# Side-chain substitutions in a minibinder against RNA polymerase

A binder at this site must cover exposed hydrocarbon on several helices while accommodating the acidic and basic side chains scattered among them. The target is RNA polymerase, possibly a single domain of it, and the binder is a 68-residue, three-helix protein. All structures and outcomes described here come from computation, not experiment.

Target sequence: MSMEQEVELAKQGDREAFIRLMRQIEQGLYNTARAMVKKDEDIADALQETILKAYKSLDTLREPGFFKTWVYRILINECSTILKRRSRSVTMETLPETQDASDNMASVELRMAVDKLEDQQRIVIILYYFQDMPLKQVADTLQISESAVKTRLYRARKTLMEEIHPAEEGKMNHESI

Starting binder: MDSERFQGLLEGVKEIYAGPVPPELIKKEQKLFFEYQDRAIAALFDGDEEEARRILAEAKKKIRELKQ

A model of the two together, with the target as the first chain:
Amino acid sequence: MSMEQEVELAKQGDREAFIRLMRQIEQGLYNTARAMVKKDEDIADALQETILKAYKSLDTLREPGFFKTWVYRILINECSTILKRRSRSVTMETLPETQDASDNMASVELRMAVDKLEDQQRIVIILYYFQDMPLKQVADTLQISESAVKTRLYRARKTLMEEIHPAEEGKMNHESI
Amino acid sequence: MDSERFQGLLEGVKEIYAGPVPPELIKKEQKLFFEYQDRAIAALFDGDEEEARRILAEAKKKIRELKQ
Repeated sequence: MSMEQEVELAKQGDREAFIRLMRQIEQGLYNTARAMVKKDEDIADALQETILKAYKSLDTLREPGFFKTWVYRILINECSTILKRRSRSVTMETLPETQDASDNMASVELRMAVDKLEDQQRIVIILYYFQDMPLKQVADTLQISESAVKTRLYRARKTLMEEIHPAEEGKMNHESI
Repeated sequence: MDSERFQGLLEGVKEIYAGPVPPELIKKEQKLFFEYQDRAIAALFDGDEEEARRILAEAKKKIRELKQ
């Protein structure tokens, strides 16, 4: 059964169809929330409001094929609200790995660099690289142009490269003088 | 390569984003949340939003207990 058929059933009150729809995307939603807001309580809050709003607004979804994009849009709005509240207080959130474990240090440095990105840059990295969304879908999800997505990705990549290669920046006396 | 090499670096970040919490704990946490999610959806379709919110609040509490 196609996603479009499941959406139509869910709009008619078929709860099993709605459950099946959510199951198809729930892993990606969870991982996106976790990457955006970081704290377990905030992850749960974002996902809870997303489920409730998706149910309440399902009748407003005019194109069934856009279900995934539409739910992600709801989630990202919820995460953005949480992030705005946190930015008005000290933004030192508890990162999931507060212990620098014996894991690969390059991997830890990469993760920390993504966490330092501005919210708008971080979300395009998450959607494009982590959720494997094409540029058009990222643009649709964020309600911005594809050109804006490309610009944010470019800036995010530049920032990440700067954070990952501090040793190259630390070679200010790279010249032989 | 700059674009493809950079994408390769970010594939490593993708794995890390899943990874500072043990993957087994993440799966258990997610499985628990999704189980409560299904029950909450059923309550929504029964017209009981208050019950759905209670179920989801219970899920949040149970996930907190898993991490302690």

Each step modifies the running best, initially the starting binder, and is compared with it. Substituted residues always belong to the binder.

## Step 1: valine 13 to leucine

Val13, in the first helix, rests against target Leu110 and Val114. With leucine, predicted binding is essentially unchanged, and the substitution is not kept. The longer side chain also reaches target Phe130, but the binder loses contacts elsewhere, including those from Glu29 to target Tyr30.

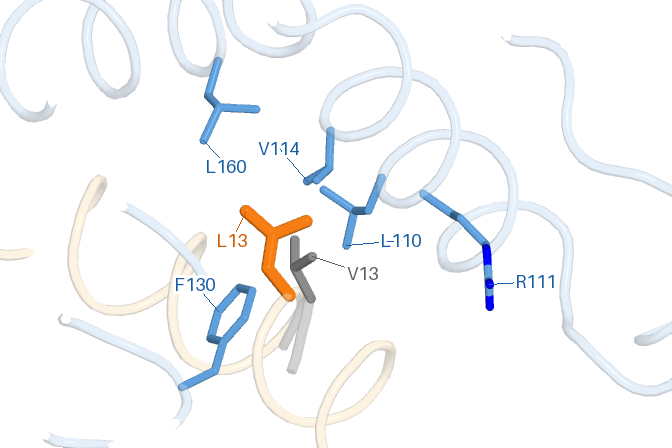
Valine 13 to leucine near target Leu110, Val114 and Phe130, with the old side chain gray, the new one orange and target residues blue. Dashes in these pictures mark polar contacts in a single prediction; a bond that most other predictions lack is treated as absent in the text.

## Step 2: leucine 10 to isoleucine, valine 13 to leucine, alanine 42 to valine

Leu10 touches target Tyr129, Val13 meets Leu110 and Val114, and Ala42, in the second helix, lies against Arg15. The combination ranks about the same and is set aside. All three keep their partners, and Leu13 again adds target Phe130, suggesting some latitude in aliphatic shape.

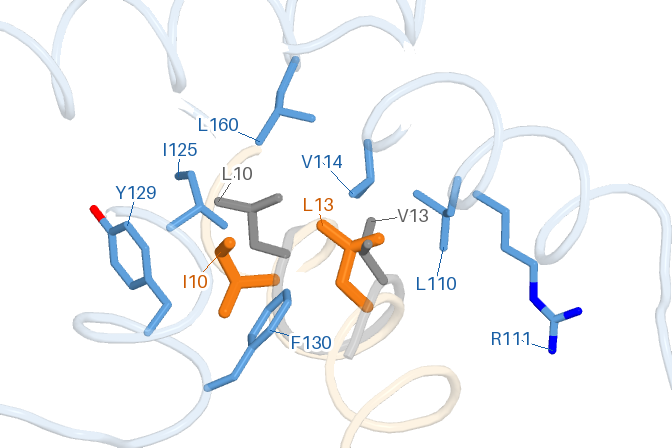
Leucine 10 to isoleucine and valine 13 to leucine, near target Val114, Tyr129 and Phe130.

## Step 3: phenylalanine 45 to histidine

Phe45, in the second helix, sits among target Gly13, Asp14, Arg15, Phe18 and Tyr55. Histidine sharply reduces predicted binding and is discarded. It hydrogen-bonds to the target's Gly13 backbone and Tyr55 and still touches Arg15, but loses Asp14 and Phe18. Those bonds apparently cannot replace the packing of a larger, less polar ring.

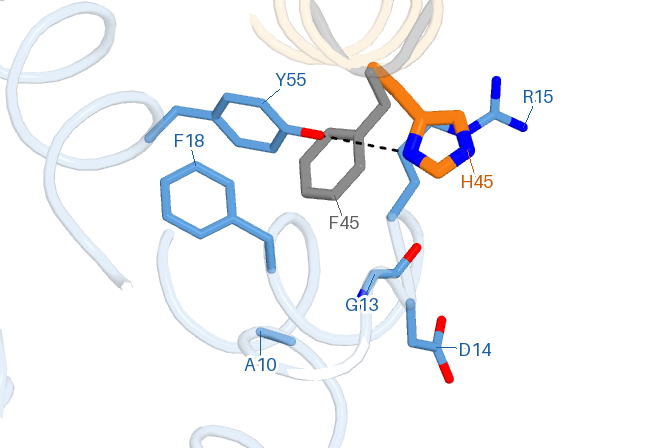
Phenylalanine 45 to histidine, near target Gly13, Arg15, Phe18 and Tyr55.

## Step 4: isoleucine 16 to leucine, phenylalanine 33 to aspartate, phenylalanine 45 to methionine

Ile16 contacts target Arg111, Phe33 covers Leu47, Gln48 and Ile51, and Phe45 fills the site beside Phe18 and Tyr55. This variant ranks far worse and is dropped. Its placement on the target is too uncertain to assign contacts. Removing two rings and bringing a charge to a nonpolar patch are plausible causes that cannot be separated.

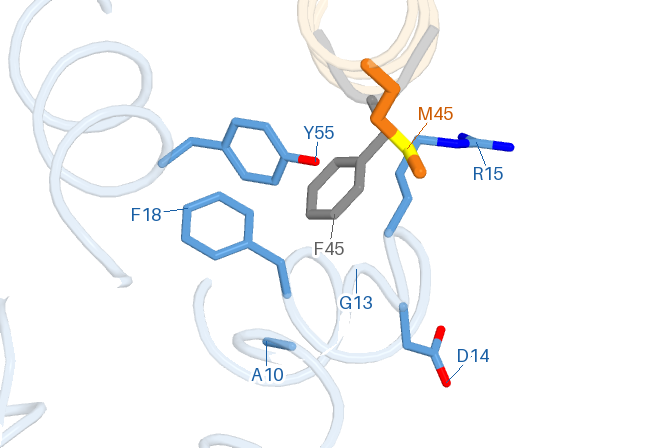
Phenylalanine 45 to methionine, with target Arg15, Phe18 and Tyr55.

## Step 5: phenylalanine 34 to lysine

Phe34, in the second helix, lies on target Glu26 and Tyr30. Lysine is predicted to destabilize the complex greatly and is not retained. It still touches target Glu26 but leaves Tyr30 and approaches Arg23, where repulsion between positive charges is a likely penalty.

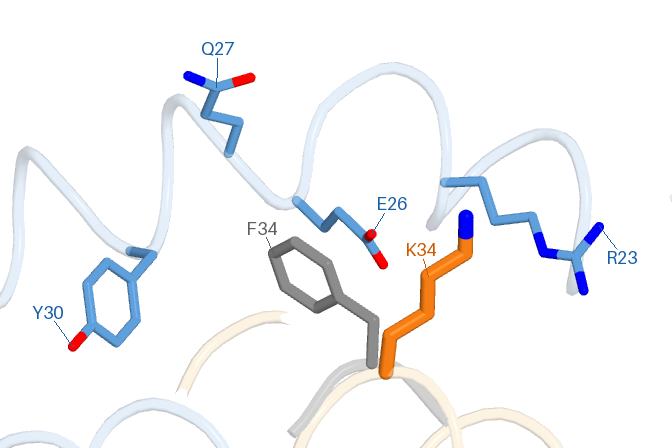
Phenylalanine 34 to lysine, near target Arg23, Glu26 and Tyr30.

## Step 6: leucine 56 to phenylalanine

Leu56, in the third helix, touches target Gln48 and Leu52 and makes a backbone hydrogen bond to Gln48. Predicted binding is improved, and this design becomes the running best. Phe56 gives up that bond and Leu52 to lie against target Gln48 and Ile51, while binder Ile41 replaces Phe33 as another partner of Ile51. The broader ring probably covers this nonpolar surface more effectively.

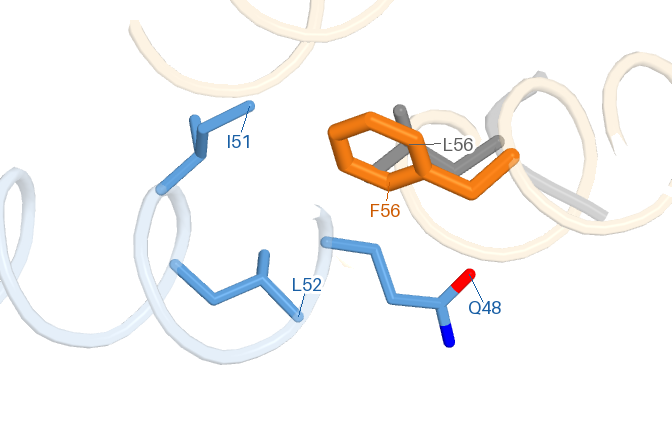
Leucine 56 to phenylalanine, beside target Gln48, Ile51 and Leu52.

## Step 7: aspartate 2 to leucine, phenylalanine 6 to tyrosine, leucine 10 to threonine

Near the binder's amino terminus, Asp2 grazes target Met161, Phe6 contacts Arg157, Leu160 and Met161, and Leu10 meets Tyr129. The ranking hardly moves, so the running best stands. Leu2 remains peripheral, Tyr6 keeps target Arg157 and Met161 but not Leu160, and Thr10 retains Tyr129. Added hydroxyl groups seem tolerable in this combination.

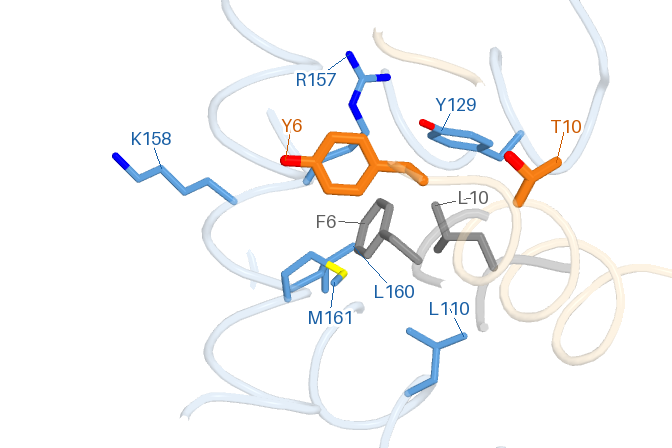
Phenylalanine 6 to tyrosine and leucine 10 to threonine, near target Tyr129, Arg157 and Met161.

## Step 8: glutamate 49 to arginine

Glu49, in the third helix, forms a salt bridge with target Lys56. The arginine variant ranks worse and is abandoned. A positive charge now faces that lysine, and the exchange of attraction for repulsion probably explains the loss.

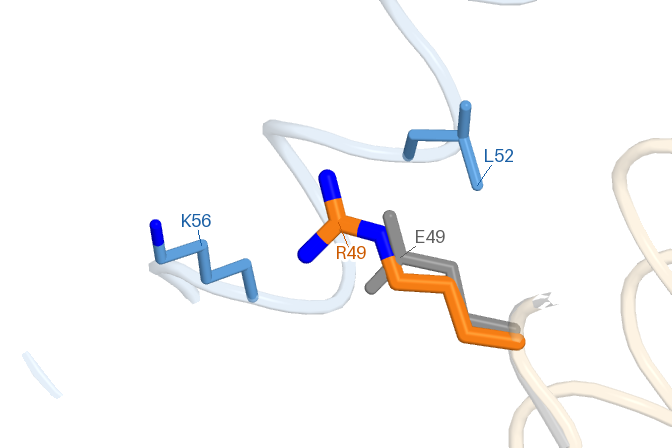
Glutamate 49 to arginine, near target Leu52 and Lys56.

## Step 9: phenylalanine 34 to methionine, arginine 64 to methionine, lysine 67 to glutamine

Phe34 touches target Glu26, Gln27 and Tyr30, while Arg64 and Lys67 form salt bridges with Glu41 and Asp40, respectively. Together the substitutions leave predicted binding about level and are not adopted. Met34 only brushes target Glu26, Met64 lies against Asp40 and Glu41, and Gln67 hydrogen-bonds to Asp40. The tolerance of methionine suggests that lysine's charge mattered more in step 5 than the missing ring.

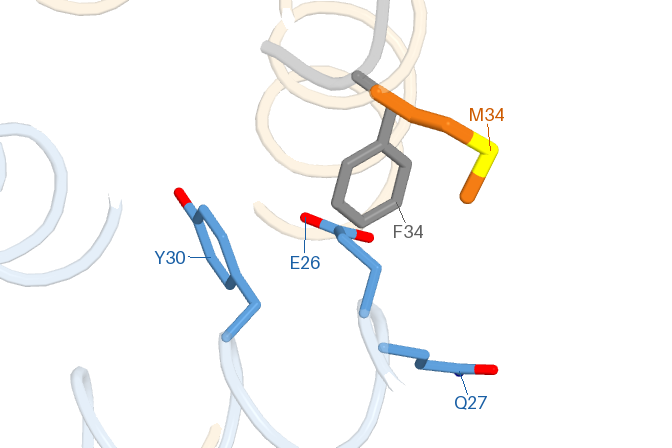
Phenylalanine 34 to methionine, near target Glu26, Gln27 and Tyr30.

## Step 10: glutamate 29 to lysine, phenylalanine 33 to glutamine, leucine 44 to isoleucine

Along the second helix, Glu29 sits near the similarly charged target Asp40, Phe33 touches Tyr30, Ala44 and Leu47, and Leu44 contacts Leu52 and Tyr55. The variant ranks roughly level, and the running best stays. Lys29 forms a salt bridge with target Asp40 as binder Lys67 loses its own. Gln33 keeps only target Leu47, and Ile44 still meets Leu52 and Tyr55. Gains and losses may cancel.

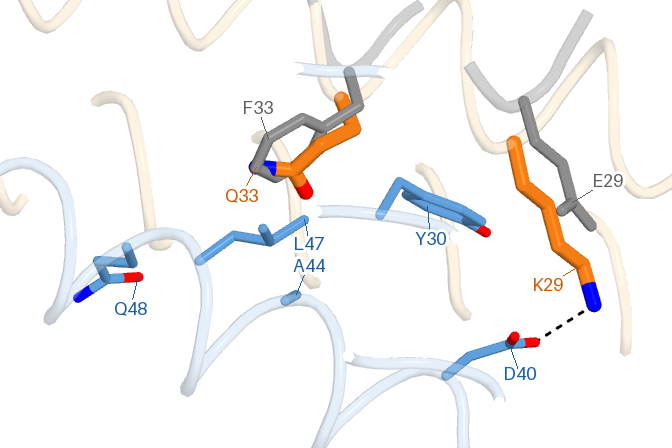
Glutamate 29 to lysine and phenylalanine 33 to glutamine, near target Tyr30, Asp40 and Leu47.

## Step 11: phenylalanine 45 to tyrosine

Phe45 still contacts target Gly13, Asp14, Arg15, Phe18 and Tyr55. Tyrosine leaves predicted binding virtually unchanged and is not carried forward. It preserves these contacts and adds a hydrogen bond to the backbone of target Ala10. Taken with histidine, this suggests that the six-membered ring matters more than extra hydrogen bonds.

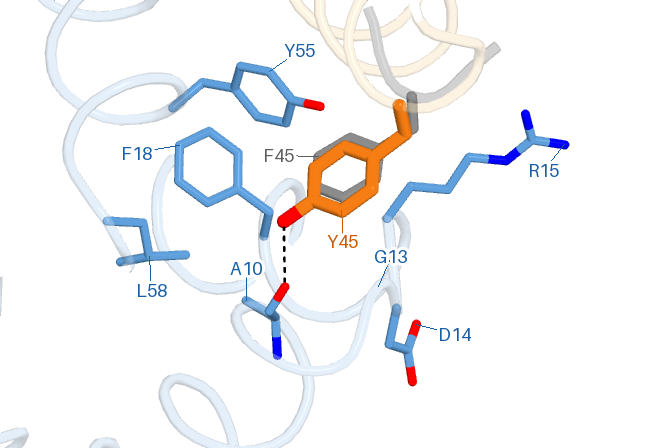
Phenylalanine 45 to tyrosine, with target Ala10, Arg15, Phe18 and Tyr55.

## Step 12: leucine 44 to glutamine

Leu44 lies against target Leu52 and Tyr55, and its backbone hydrogen-bonds to Tyr55. Glutamine ranks far worse and is rejected. The same contacts persist, so they do not explain the drop. Burying a polar amide against hydrophobic neighbors may be costly, consistent with the earlier tolerance of isoleucine.

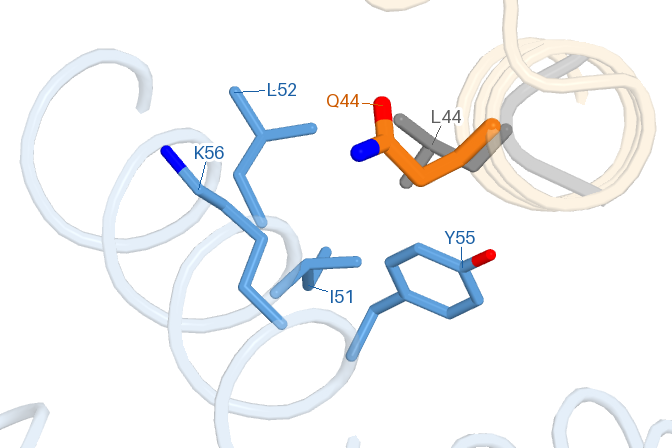
Leucine 44 to glutamine, beside target Leu52 and Tyr55.

## Step 13: leucine 9 to isoleucine, proline 22 to valine, glutamate 29 to isoleucine, alanine 42 to valine

Leu9 touches target Leu110, Glu29 lies near Asp40, Ala42 skims Arg15, and Pro22, in a loop, has no consistent partner. The set is predicted to stabilize the complex, and all four enter the running best. Ile9 shifts to target Leu160, Met161 and Ile164, Val42 settles against Arg15, Ile29 makes only marginal contacts, and Val22 still has no partner. Binder Arg5 gains hydrogen bonds to the target backbone at Met161 and Ile164. Better packing and relief of repulsion may both contribute, but no substitution is isolated.

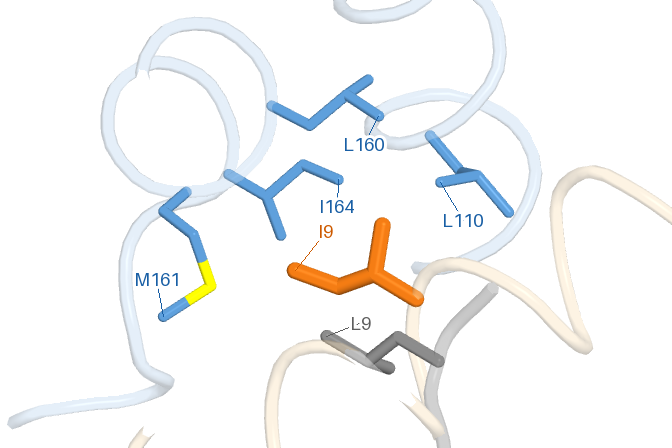
Leucine 9 to isoleucine, among target Leu110, Leu160, Met161 and Ile164.

## Step 14: glycine 8 to arginine, isoleucine 9 to tyrosine, valine 21 to leucine

Gly8 has no lasting target contact, Ile9 meets target Leu160, Met161 and Ile164, and Val21, in the loop, grazes Asp100. This design ranks better and becomes the running best. Tyr9 spans target Leu110, Val114, Leu160 and Ile164 and hydrogen-bonds to the Leu110 backbone, while binder Arg5 now engages target His165. Arg8 and Leu21 have no stable partners. Tyrosine's reach is a plausible explanation, although replacing glycine could also steady the helix.

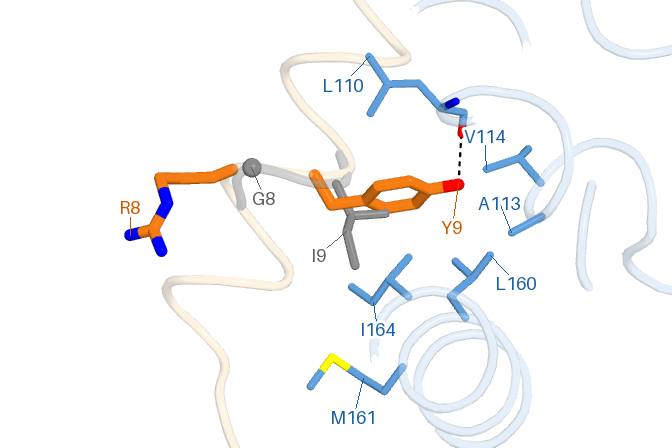
Glycine 8 to arginine and isoleucine 9 to tyrosine, near target Leu110, Val114, Leu160 and Ile164.

## Step 15: leucine 44 to arginine

Leu44 remains against target Leu52 and Tyr55. With arginine, predicted binding is greatly reduced, and leucine stays. The local contacts survive, though binder Tyr9 and Val13 lose target Val114. As with glutamine, the likely cost is a polar group on a hydrophobic surface.

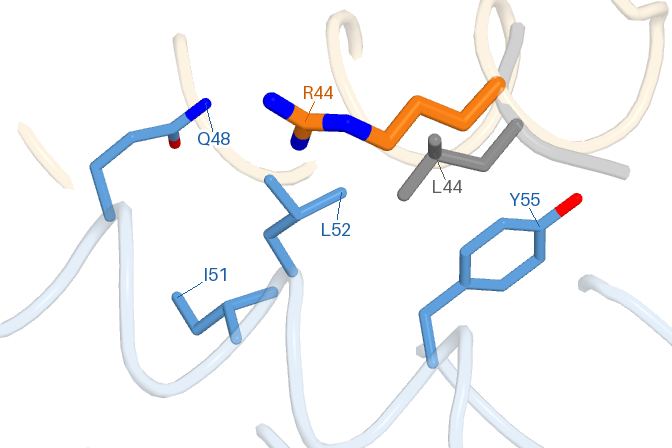
Leucine 44 to arginine, near target Ile51, Leu52 and Tyr55.

## Step 16: isoleucine 41 to alanine

Ile41, in the second helix, contacts target Phe18, Ile19, Met22 and Ile51. Alanine ranks worse and is not kept. Its methyl group reaches only target Phe18 and Ile19, probably leaving the hydrophobic pocket underfilled.

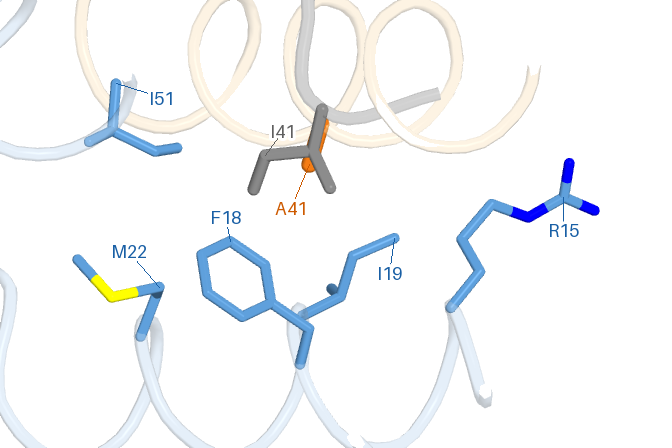
Isoleucine 41 to alanine, among target Phe18, Ile19, Met22 and Ile51.

## The resulting design

The best design overall combines steps 6, 13 and 14. It ranks far better than the starting binder, with a confidently predicted interface.

Final binder: MDSERFQRYLEGVKEIYAGPLVPELIKKIQKLFFEYQDRAIVALFDGDEEEARRIFAEAKKKIRELKQ

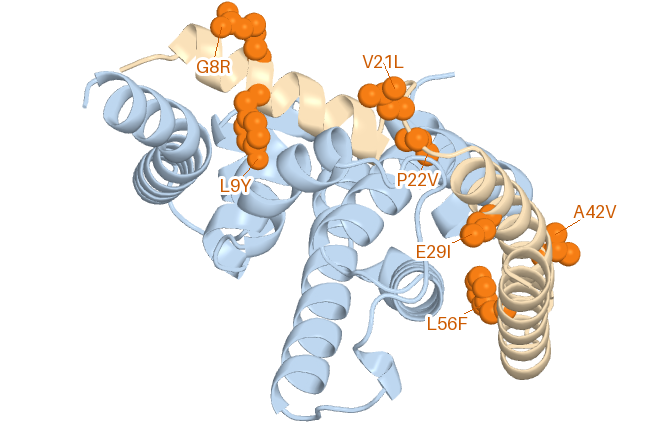
The whole final complex, with the target pale blue, the binder pale orange and side chains that differ from the start as orange spheres.

## What the predictions favor

The clearest preferences lie on the binder's second helix. The predictions favor phenylalanine or tyrosine at 45 beside target Phe18 and Tyr55, a branched hydrocarbon at 44 against Leu52 and Tyr55, and isoleucine over alanine at 41. On the third helix, they favor phenylalanine at 56 against target Ile51 and an acid at 49 opposite Lys56.

The first helix covers another hydrophobic patch, with binder Phe6, Tyr9, Leu10 and Val13 against target Leu110, Val114, Tyr129 and Leu160. Tyr9 is supported only in combination, and positions 6, 10 and 13 tolerate modest changes.

The predictions disfavor polar or charged side chains at binder position 44, histidine at 45, a very small residue at 41, and positive charge at 34 or 49, near target Arg23 and Lys56. Added hydrogen bonds are not expected to make up for lost nonpolar packing at position 45.